Antibody Fv variants against a Mu-like prophage FluMu N-terminal domain-containing protein

Target sequence: MTDNTVRVRVAGSQFRFDREQFTRDDTLEVLERVAAKHPNTLEPVDSDDGDEEDDDIEPIPEDELDPHPSELTVDELETRLGNVDDLELLHGILEAEQSNKKRDTAVDSITGRLAELEG

Starting Fv: VH: EVQLVQSGAEVKKPGASVKVSCKASGYTSTYKFMHWVRQAPGQGLEWIGGILLSAGTAYYRRKFQGRVTMTADTSTSTVYMELSSLRSEDTAVYYCARIRYKRGKVIRAFAYWGQGTLVTVSS VL: DVQVTQSPSSLSASVGDRVTITCRSSQSYSSSNPRRGLSWYLHKPGKAPQLLIYDISSLESGVPDRFSGSGSGTDFTLTISSLQPEDFATYYCLQKYGSLYTFGQGTKVEIK

The two are predicted to dock like this:
């Protein structure tokens, strides 16, 4: 019996493998039995994933934010941002801040996080 | 199809400023960064900085901090880079560039490039 | 700032040769930071740079499969399995660390 590998995408928020942490939409090669053990976290990748299409970003709507950035001080917001990797959520937080309190330091903190992640 | 079209070549004297534009067409989302890269004659590629169009917030390599200003006009999907206090070593081809976004995840690589703008600084 | 060093700075090669270019970063990303911000570009005078490889080893659409990328940690490699006439160019690696992008100094591949 041979151990075959398969290329998979992380469909959950994160996945740790071989001493490395992967986040949503990262791809990696794993043994087929490893993929089978994590069916809700790992999805098979088909050959079309090299598609050249440039997708849009759909910010999370303001009314779905919890907490809303207006509920937080700038310091509390900065702490929250350090744990957020989701681009649609970050852009949602940015839009909500700009439409409400529009605090310069908050905007800078949110865009700084975006620059770290997408740049 | 995404296309980045830059303004034409510029000739400047030392101490002046230059403002180069980059217009995105075919796709106009403002939730994306635009980056600037240059190459001086005989030198390698050098990243200058980037700007998030929707917020107008820019990030610069430290070397350029204080001399570069990036701005965006979201209504025309155009980004500007202004470099001040020009020196002869600023003679270069300046490129705008952008990463590709796929399924809500960035591909941290410059997939799209403008045609380049030659800026010549000479006395 | 992160230093990114390519090796060699230049090389001479013939059509059909196997070419290997390395890129070393002064900073390794942990698994909790962006780990796949390394890409390779081809650049010819008078043309915009062309993306070849992203995420260390993923081939850009339309790029010939003679190009491949590999590596981990601080050390990364671009390989051209059989050099073609159109491959004489300068090659750059690009690494993202934090909010900054840093190019290697470039490797010029010249005809022998």
């Amino acid at each position: 019996m041979t151990d075959n590998t398969v290329r998979v995408r992380v469909a959950g928020s994160q996945f740790r493998f071989d001493r490395e942490q992967f986040t949503r939409d990262d791809t990696l090669e794993v043994l087929e039995r490893v993929a089978a053990k994590h069916p809700n976290t790992l999805e098979p990748v088909d050959s079309d994933d090299g598609d050249e299409e440039d997708d849009d970003i759909e910010p999370i709507p303001e009314d779905e934010l919890d907490p809303h950035p207006s509920e937080l001080t700038v310091d509390e917001l900065e702490t929250r941002l350090g744990n957020v990797d989701d681009l649609e959520l970050l852009h949602g937080i940015l839009e909500a801040e700009q439409s409400n309190k529009k605090r310069d330091t908050a905007v800078d903190s949110i865009t700084g996080r975006l620059a770290e992640l997408e740049g | 199809e995404v296309q980045l079209v830059q303004s034409g070549a510029e000739v400047k004297k030392p101490g002046a400023s230059v403002k180069v534009s980059c217009k995105a067409s075919g796709y106009t989302s403002t939730y994306k960064f635009m980056h600037w890269v240059r190459q001086a004659p005989g030198q390698g590629l050098e990243w200058i900085g980037g700007i998030l169009l929707s917020a107008g917030t820019a990030y610069y390599r430290r070397k350029f901090q204080g001399r570069v200003t990036m701005t965006a006009d979201t209504s025309t999907s155009t980004v500007y880079m202004e470099l001040s206090s020009l020196r002869s070593e600023d003679t270069a081809v300046y490129y705008c560039a952008r990463i590709r976004y796929k399924r809500g995840k960035v591909i941290r690589a410059f997939a799209y490039w403008g045609q380049g703008t030659l800026v010549t600084v000479s006395s | 700032d992160v230093q990114v060093t390519q090796s060699p700075s230049s090389l001479s090669a013939s059509v059909g040769d196997r070419v290997t270019i390395t890129c070393r970063s002064s900073q390794s990303y942990s698994s909790s930071n962006p780990r796949r911000g390394l890409s390779w570009y081809l650049h010819k005078p008078g043309k915009a740079p062309q993306l070849l490889i992203y995420d260390i080893s993923s081939l850009e659409s339309g790029v010939p499969d003679r190009f491949s990328g590999s590596g981990s940690g601080t050390d990364f490699t671009l390989t051209i399995s059989s050099l073609q006439p159109e491959d004489f160019a300068t090659y750059y690696c690009l690494q993202k660390y934090g909010s900054l992008y840093t190019f290697g100094q470039g490797t010029k591949v010249e005809i022998k």

The site combined a helical surface, running roughly from target Leu87 to the terminal Gly119, with an acidic loop around target Glu52 to Asp56. In the starting model, VH Tyr31 and VH Phe33 lay against the helices, while VH Lys32, VH Arg98 and VH Arg100 formed salt bridges with the loop. All structures and binding effects described here came from computation, and none was measured.

Numbering is sequential along each chain. Binder residues always carry VH or VL, and residues without a chain label belong to the target. Each design was made from, and compared with, the best one up to that point, called the reference.

The first design combined VH Tyr59Thr with VH Tyr101Arg, and predicted binding was improved. VH Tyr59 had rested on target Thr111, Gly112 and Ala115, whereas threonine only grazed Ala115. VH Arg101 kept the backbone hydrogen bonds to Asp54 and Asp55 and the packing against Ile57, but lost the tyrosine's contact with Glu118. Elsewhere, VH Phe33 reached Thr111, and VH Ala55 met Leu94 and Gln98. A smaller side chain may have let CDR-H2 settle against the helices, and a positive charge may have suited the acidic loop, but the effects were not separated. Both changes entered the reference.

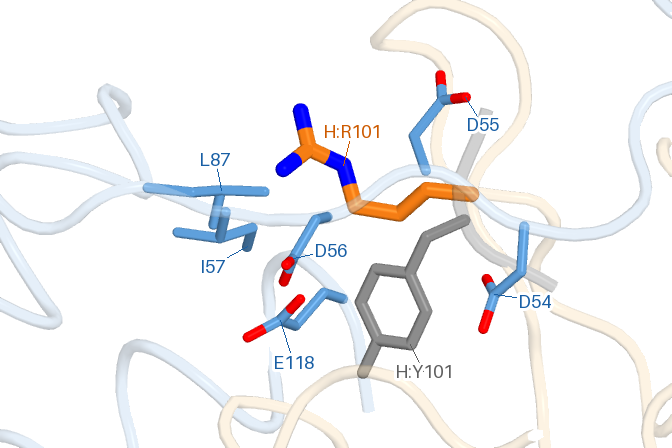
VH Tyr101Arg near target Asp54, Asp55, Ile57 and Glu118, with the old side chain gray, the new one orange and target residues blue. The close-ups each come from a single predicted structure, whose polar contacts are dashed; a bond that most other predictions lack is treated as absent in the text.

VL Ser99His left predicted binding unchanged and was not kept. Serine and histidine both sat against target Ala115, so this CDR-L3 position appeared to have room for a ring without offering it a new partner.

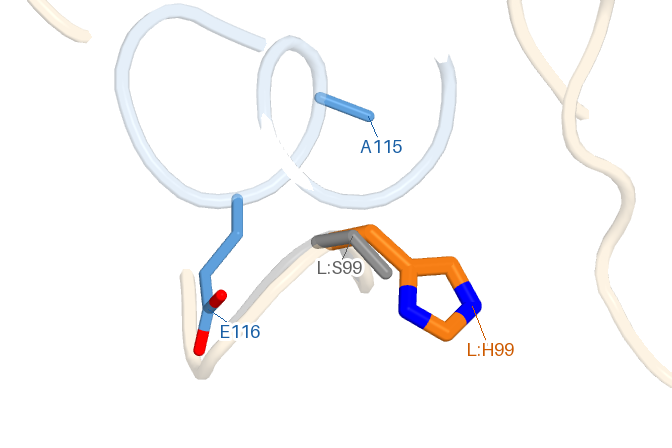
VL Ser99His beside target Ala115 and Glu116.

With VH Phe33Gln, the Fv was predicted to bind far worse. The phenylalanine in CDR-H1 had covered target Thr111, Leu114, Ala115, Glu118 and Gly119 at the end of the last helix. The variant could not be placed reliably on the target, so its contacts were unknown. A flexible, polar amide was probably a poor substitute for the broad nonpolar face of the ring, and phenylalanine stayed.

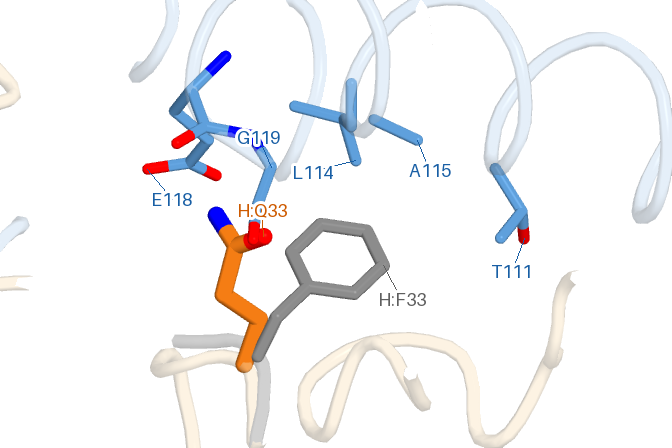
VH Phe33Gln laid onto the reference pose, with target Thr111, Leu114, Ala115, Glu118 and Gly119.

VH Thr57Tyr, in CDR-H2, scored below the reference and was dropped. Threonine had both packed against target Thr111 and hydrogen-bonded to it, and tyrosine kept only the packing. VH Phe33 also lost touch with Thr111, and the backbone of VH Ala55 lost its bond to Gln98. The ring presumably carried its hydroxyl too far out to replace the threonine's and disturbed its neighbours.

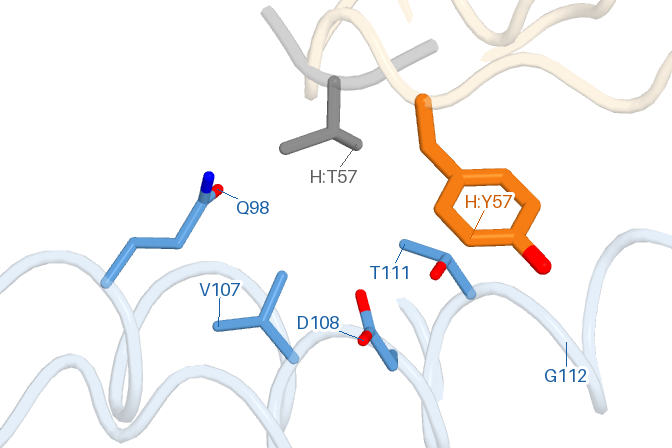
VH Thr57Tyr with target Gln98, Val107, Asp108 and Thr111.

VH Lys102Arg, in CDR-H3, was predicted to be neutral. The lysine had formed a salt bridge with target Asp51, while arginine merely brushed Glu52 and Asp55. That particular bridge therefore seemed dispensable, at least while a positive charge remained near the acidic loop. The reference kept lysine.

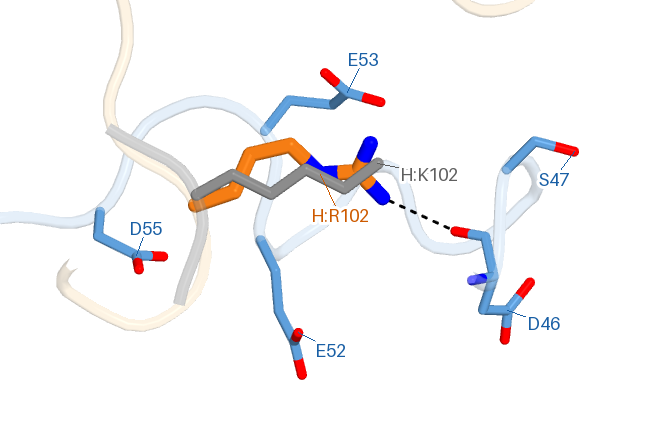
VH Lys102Arg near target Glu52, Glu53 and Asp55.

Pairing VL Ser61Pro with VL Tyr101Leu gave a design that scored level with the reference. Proline rested against target Glu52, where serine had no stable partner, and leucine gave up the tyrosine's faint contact with Glu118 and Gly119. VH His35 gained packing against Gly119. These small differences may have been unimportant or may have cancelled, and neither change was retained.

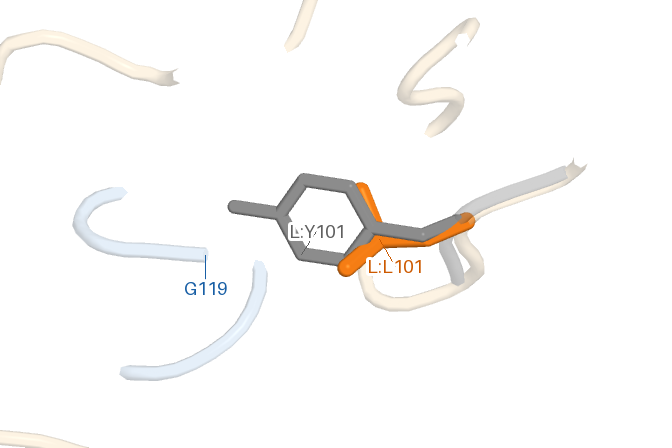
VL Tyr101Leu near target Gly119.

VH Ala55Tyr together with VL Tyr101Asn sharply reduced predicted binding, and both were discarded. The alanine had touched target Leu94 while its backbone hydrogen-bonded to Gln98. Tyrosine spread across Leu94, Glu95 and Gln98 without that bond. VL Asn101, like the residue it replaced, made only marginal contact with Gly119. Too much bulk against the helix was a plausible cause, although the VL change could have contributed.

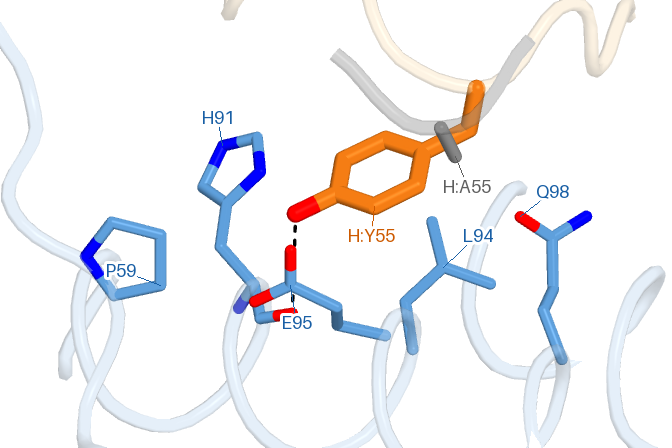
VH Ala55Tyr facing target Leu94, Glu95 and Gln98.

The design carrying VH Tyr31Trp and VH Tyr112Val underperformed in silico and was set aside. VH Tyr31 had bridged loop and helix, touching target Ile57, Pro59, His91 and Glu95 and hydrogen-bonding to Glu95. Tryptophan, which lacks the hydroxyl, retained only His91. Valine lost the slight contact of VH Tyr112 with Glu53 and Asp54. Nearby, VH Lys32 lost its salt bridge to Asp54 as VH Arg98 gained one to Glu53. The poorer fit at VH position 31 may have mattered, but the pairing left that uncertain.

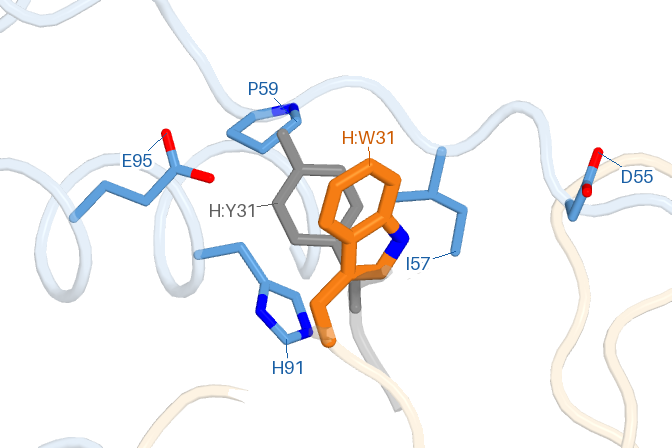
VH Tyr31Trp among target Ile57, Pro59, His91 and Glu95.

Predicted binding was unchanged by VH Tyr112Glu. The tyrosine had only skimmed target Glu53 and Asp54, and glutamate made no lasting contact, which may explain why an acid was tolerated near an acidic loop. Hydrogen bonds from VH Ser29 to Asp56 and from VH Lys32 to Asp55 disappeared at no evident cost. Tyrosine remained in the reference.

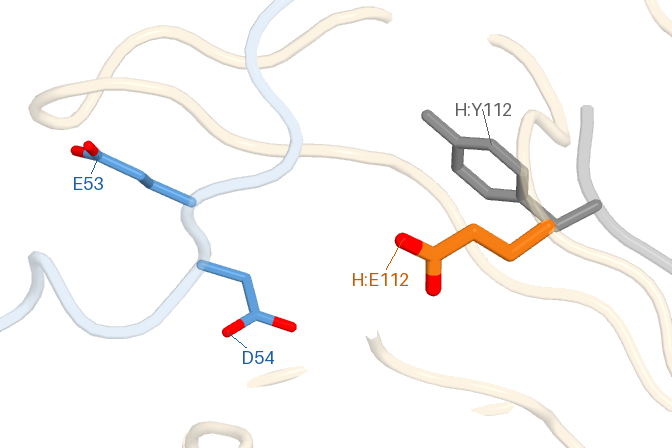
VH Tyr112Glu beside target Glu53 and Asp54.

VH Tyr31Thr and VH Arg101Trp were jointly predicted to be neutral. Threonine contacted only target His91, giving up the tyrosine's reach to Ile57, Pro59 and Glu95. Tryptophan preserved the arginine's backbone bonds to Asp54 and Asp55 and extended its packing from Ile57 to Asp55, Asp56 and Leu87. A gain in CDR-H3 may have offset a loss in CDR-H1, although the Fv also moved on the target. Neither change was carried forward.

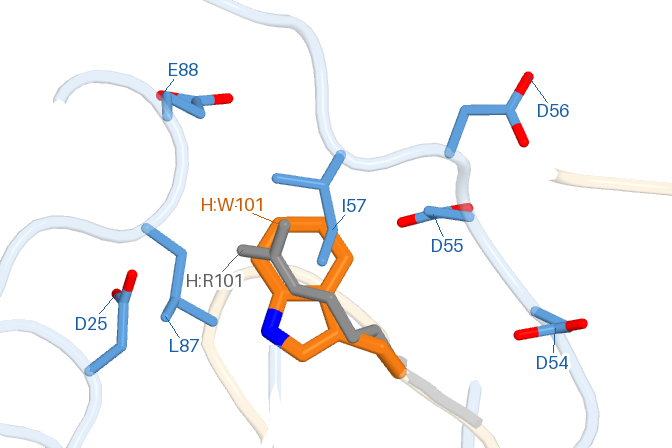
VH Arg101Trp with target Asp54, Asp55, Asp56, Ile57 and Leu87.

VH Arg108Gln, also in CDR-H3, scored about the same as the reference and was not adopted. Glutamine reproduced the arginine's hydrogen bond to the backbone of target Leu117, suggesting that the position did not need a charge. Elsewhere, VH Arg101 and VH Arg103 lost backbone bonds to Asp55, and VH Arg103 gained a salt bridge to Glu43.

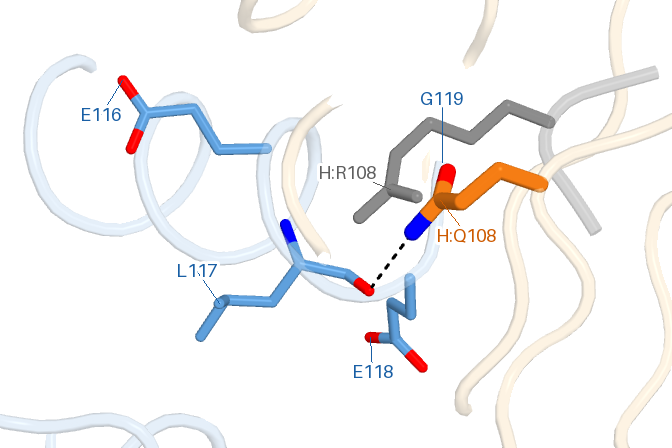
VH Arg108Gln near target Glu116, Leu117 and Glu118.

At the same position, VH Arg108Trp outperformed the reference in silico and replaced it. Tryptophan still hydrogen-bonded to the backbone of target Leu117 and now also packed against Leu117 and Asn40. An indole supplies both a hydrogen-bond donor and a large nonpolar surface, which probably accounted for the advantage. The binding pose changed as well, costing VH Lys32 its salt bridge to Asp54, VH Ser29 its bond to Asp56 and VH Tyr31 its packing against Glu95.

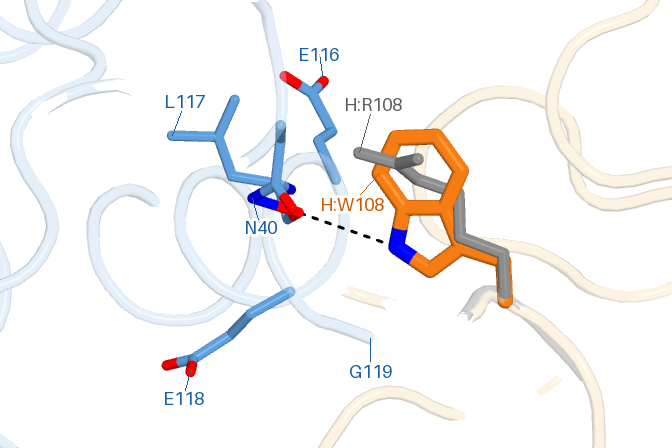
VH Arg108Trp with target Asn40, Leu117 and Glu118.

VH Thr59Tyr combined with VL Gly98Lys was predicted to be deleterious, so the reference stood. The restored tyrosine lay against target Ala115 without recovering its original hydrogen bonds, where threonine had lightly touched Thr111, Gly112 and Ala115. The lysine, like the glycine before it, hardly reached Ala115 and Glu116. The Fv shifted and regained some CDR-H1 contacts, so the contacts alone did not explain the decline. The result agreed with the first design in favoring threonine at VH position 59, but neither design isolated that change.

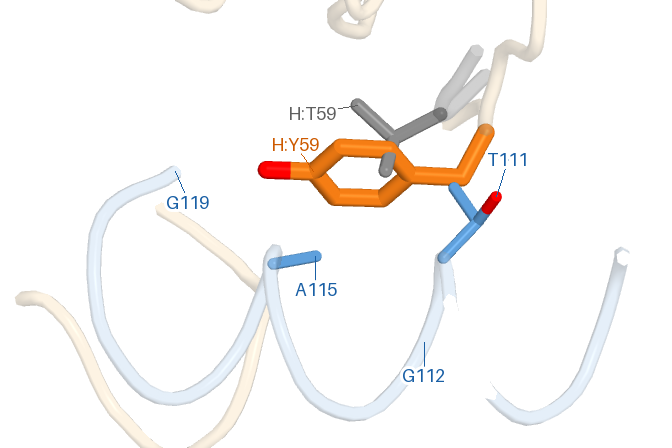
VH Thr59Tyr beside target Thr111, Gly112 and Ala115.

VH Trp108Leu reduced predicted binding. Leucine lay against target Glu118, losing the tryptophan's contacts with Asn40 and Leu117, including the hydrogen bond. In the altered pose, VH Arg101 touched Ile57 and VL Tyr101 engaged Gly119, evidently without making up the difference. Nonpolar character alone seemed unable to match the indole, and tryptophan was kept.

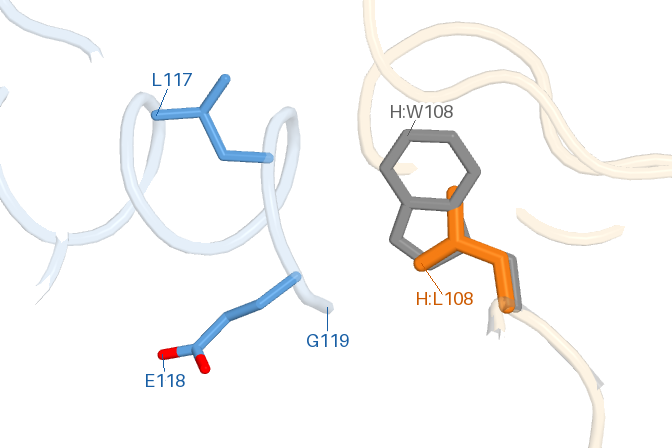
VH Trp108Leu near target Leu117, Glu118 and Gly119.

The design with VH Thr57His and VH Lys102Ser scored far below the reference and was rejected. Histidine preserved the threonine's contacts with target Val107 and Thr111 and added a hydrogen bond to Asp108. At VH position 102, both lysine and serine only grazed the acidic loop. The pose moved and VH Phe33 lost Thr111, as it had with VH Thr57Tyr. The local contacts did not account for so large a drop, though extra bulk in CDR-H2 and the loss of a positive charge were both possible causes.

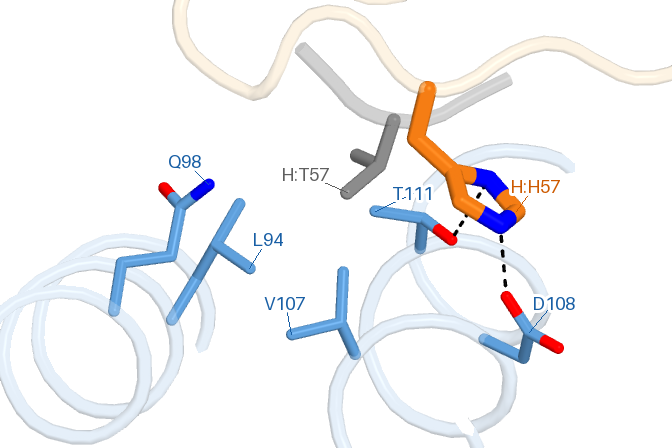
VH Thr57His with target Val107, Asp108 and Thr111.

With VH Lys32Tyr, in CDR-H1, the Fv was predicted to bind better and became the reference. The lysine had by then only a glancing contact with target Glu53, and tyrosine had no persistent partner on the target. VH Tyr112 gained a hydrogen bond to Glu53, and VH His35 exchanged its bond to Gly119 for packing. Meanwhile, VL Lys96 lost a bond to Glu116, and VH Arg103 approached the similarly charged Arg9. These mixed differences offered no clear explanation, although an indirect effect on the shape of the binding loops was possible.

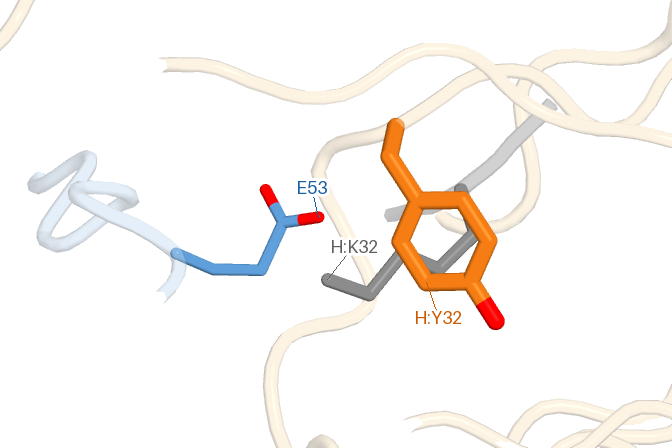
VH Lys32Tyr near target Glu53.

That design was the best overall and was predicted to bind far better than the starting Fv, with a confidently modelled interface. It carried VH Lys32Tyr, VH Tyr59Thr, VH Tyr101Arg and VH Arg108Trp.

Final Fv: VH: EVQLVQSGAEVKKPGASVKVSCKASGYTSTYYFMHWVRQAPGQGLEWIGGILLSAGTATYRRKFQGRVTMTADTSTSTVYMELSSLRSEDTAVYYCARIRRKRGKVIWAFAYWGQGTLVTVSS VL: DVQVTQSPSSLSASVGDRVTITCRSSQSYSSSNPRRGLSWYLHKPGKAPQLLIYDISSLESGVPDRFSGSGSGTDFTLTISSLQPEDFATYYCLQKYGSLYTFGQGTKVEIK

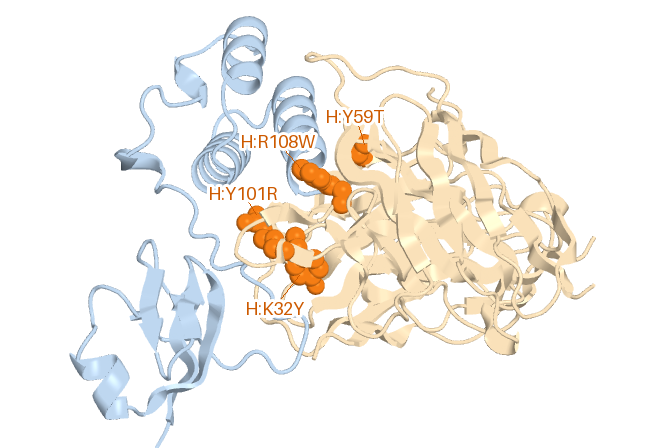
The whole final complex, with the target pale blue, the Fv pale orange and the side chains that differ from the start as orange spheres.

Taken together, the predictions favored aromatic side chains at particular points on the target's helices. The clearest were VH Phe33, over the stretch from Thr111 to Gly119, and VH Trp108, which combined packing with a hydrogen bond at Leu117. Tyrosine appeared to suit VH position 31, spanning Ile57, Pro59, His91 and Glu95, though it was never changed alone. Tyrosine was also preferred to lysine at VH position 32, without a direct contact. In CDR-H2, the predictions favored small residues, namely VH Ala55, VH Thr57 and VH Thr59, with only VH Thr57 tested on its own.

Facing the acidic loop, the best model used VH Arg98 and VH Arg100 for salt bridges to Glu53 and Asp51, while VH Arg101 lay along the loop and paired with Glu118. Individual bridges to the loop could be lost without a predicted penalty, and the single changes at VH positions 102 and 112 and VL position 99 were neutral. The predictions argued against trading the VH Phe33 ring for a polar side chain, replacing VH Trp108 with an aliphatic one, or crowding the helices with bulky residues in CDR-H2.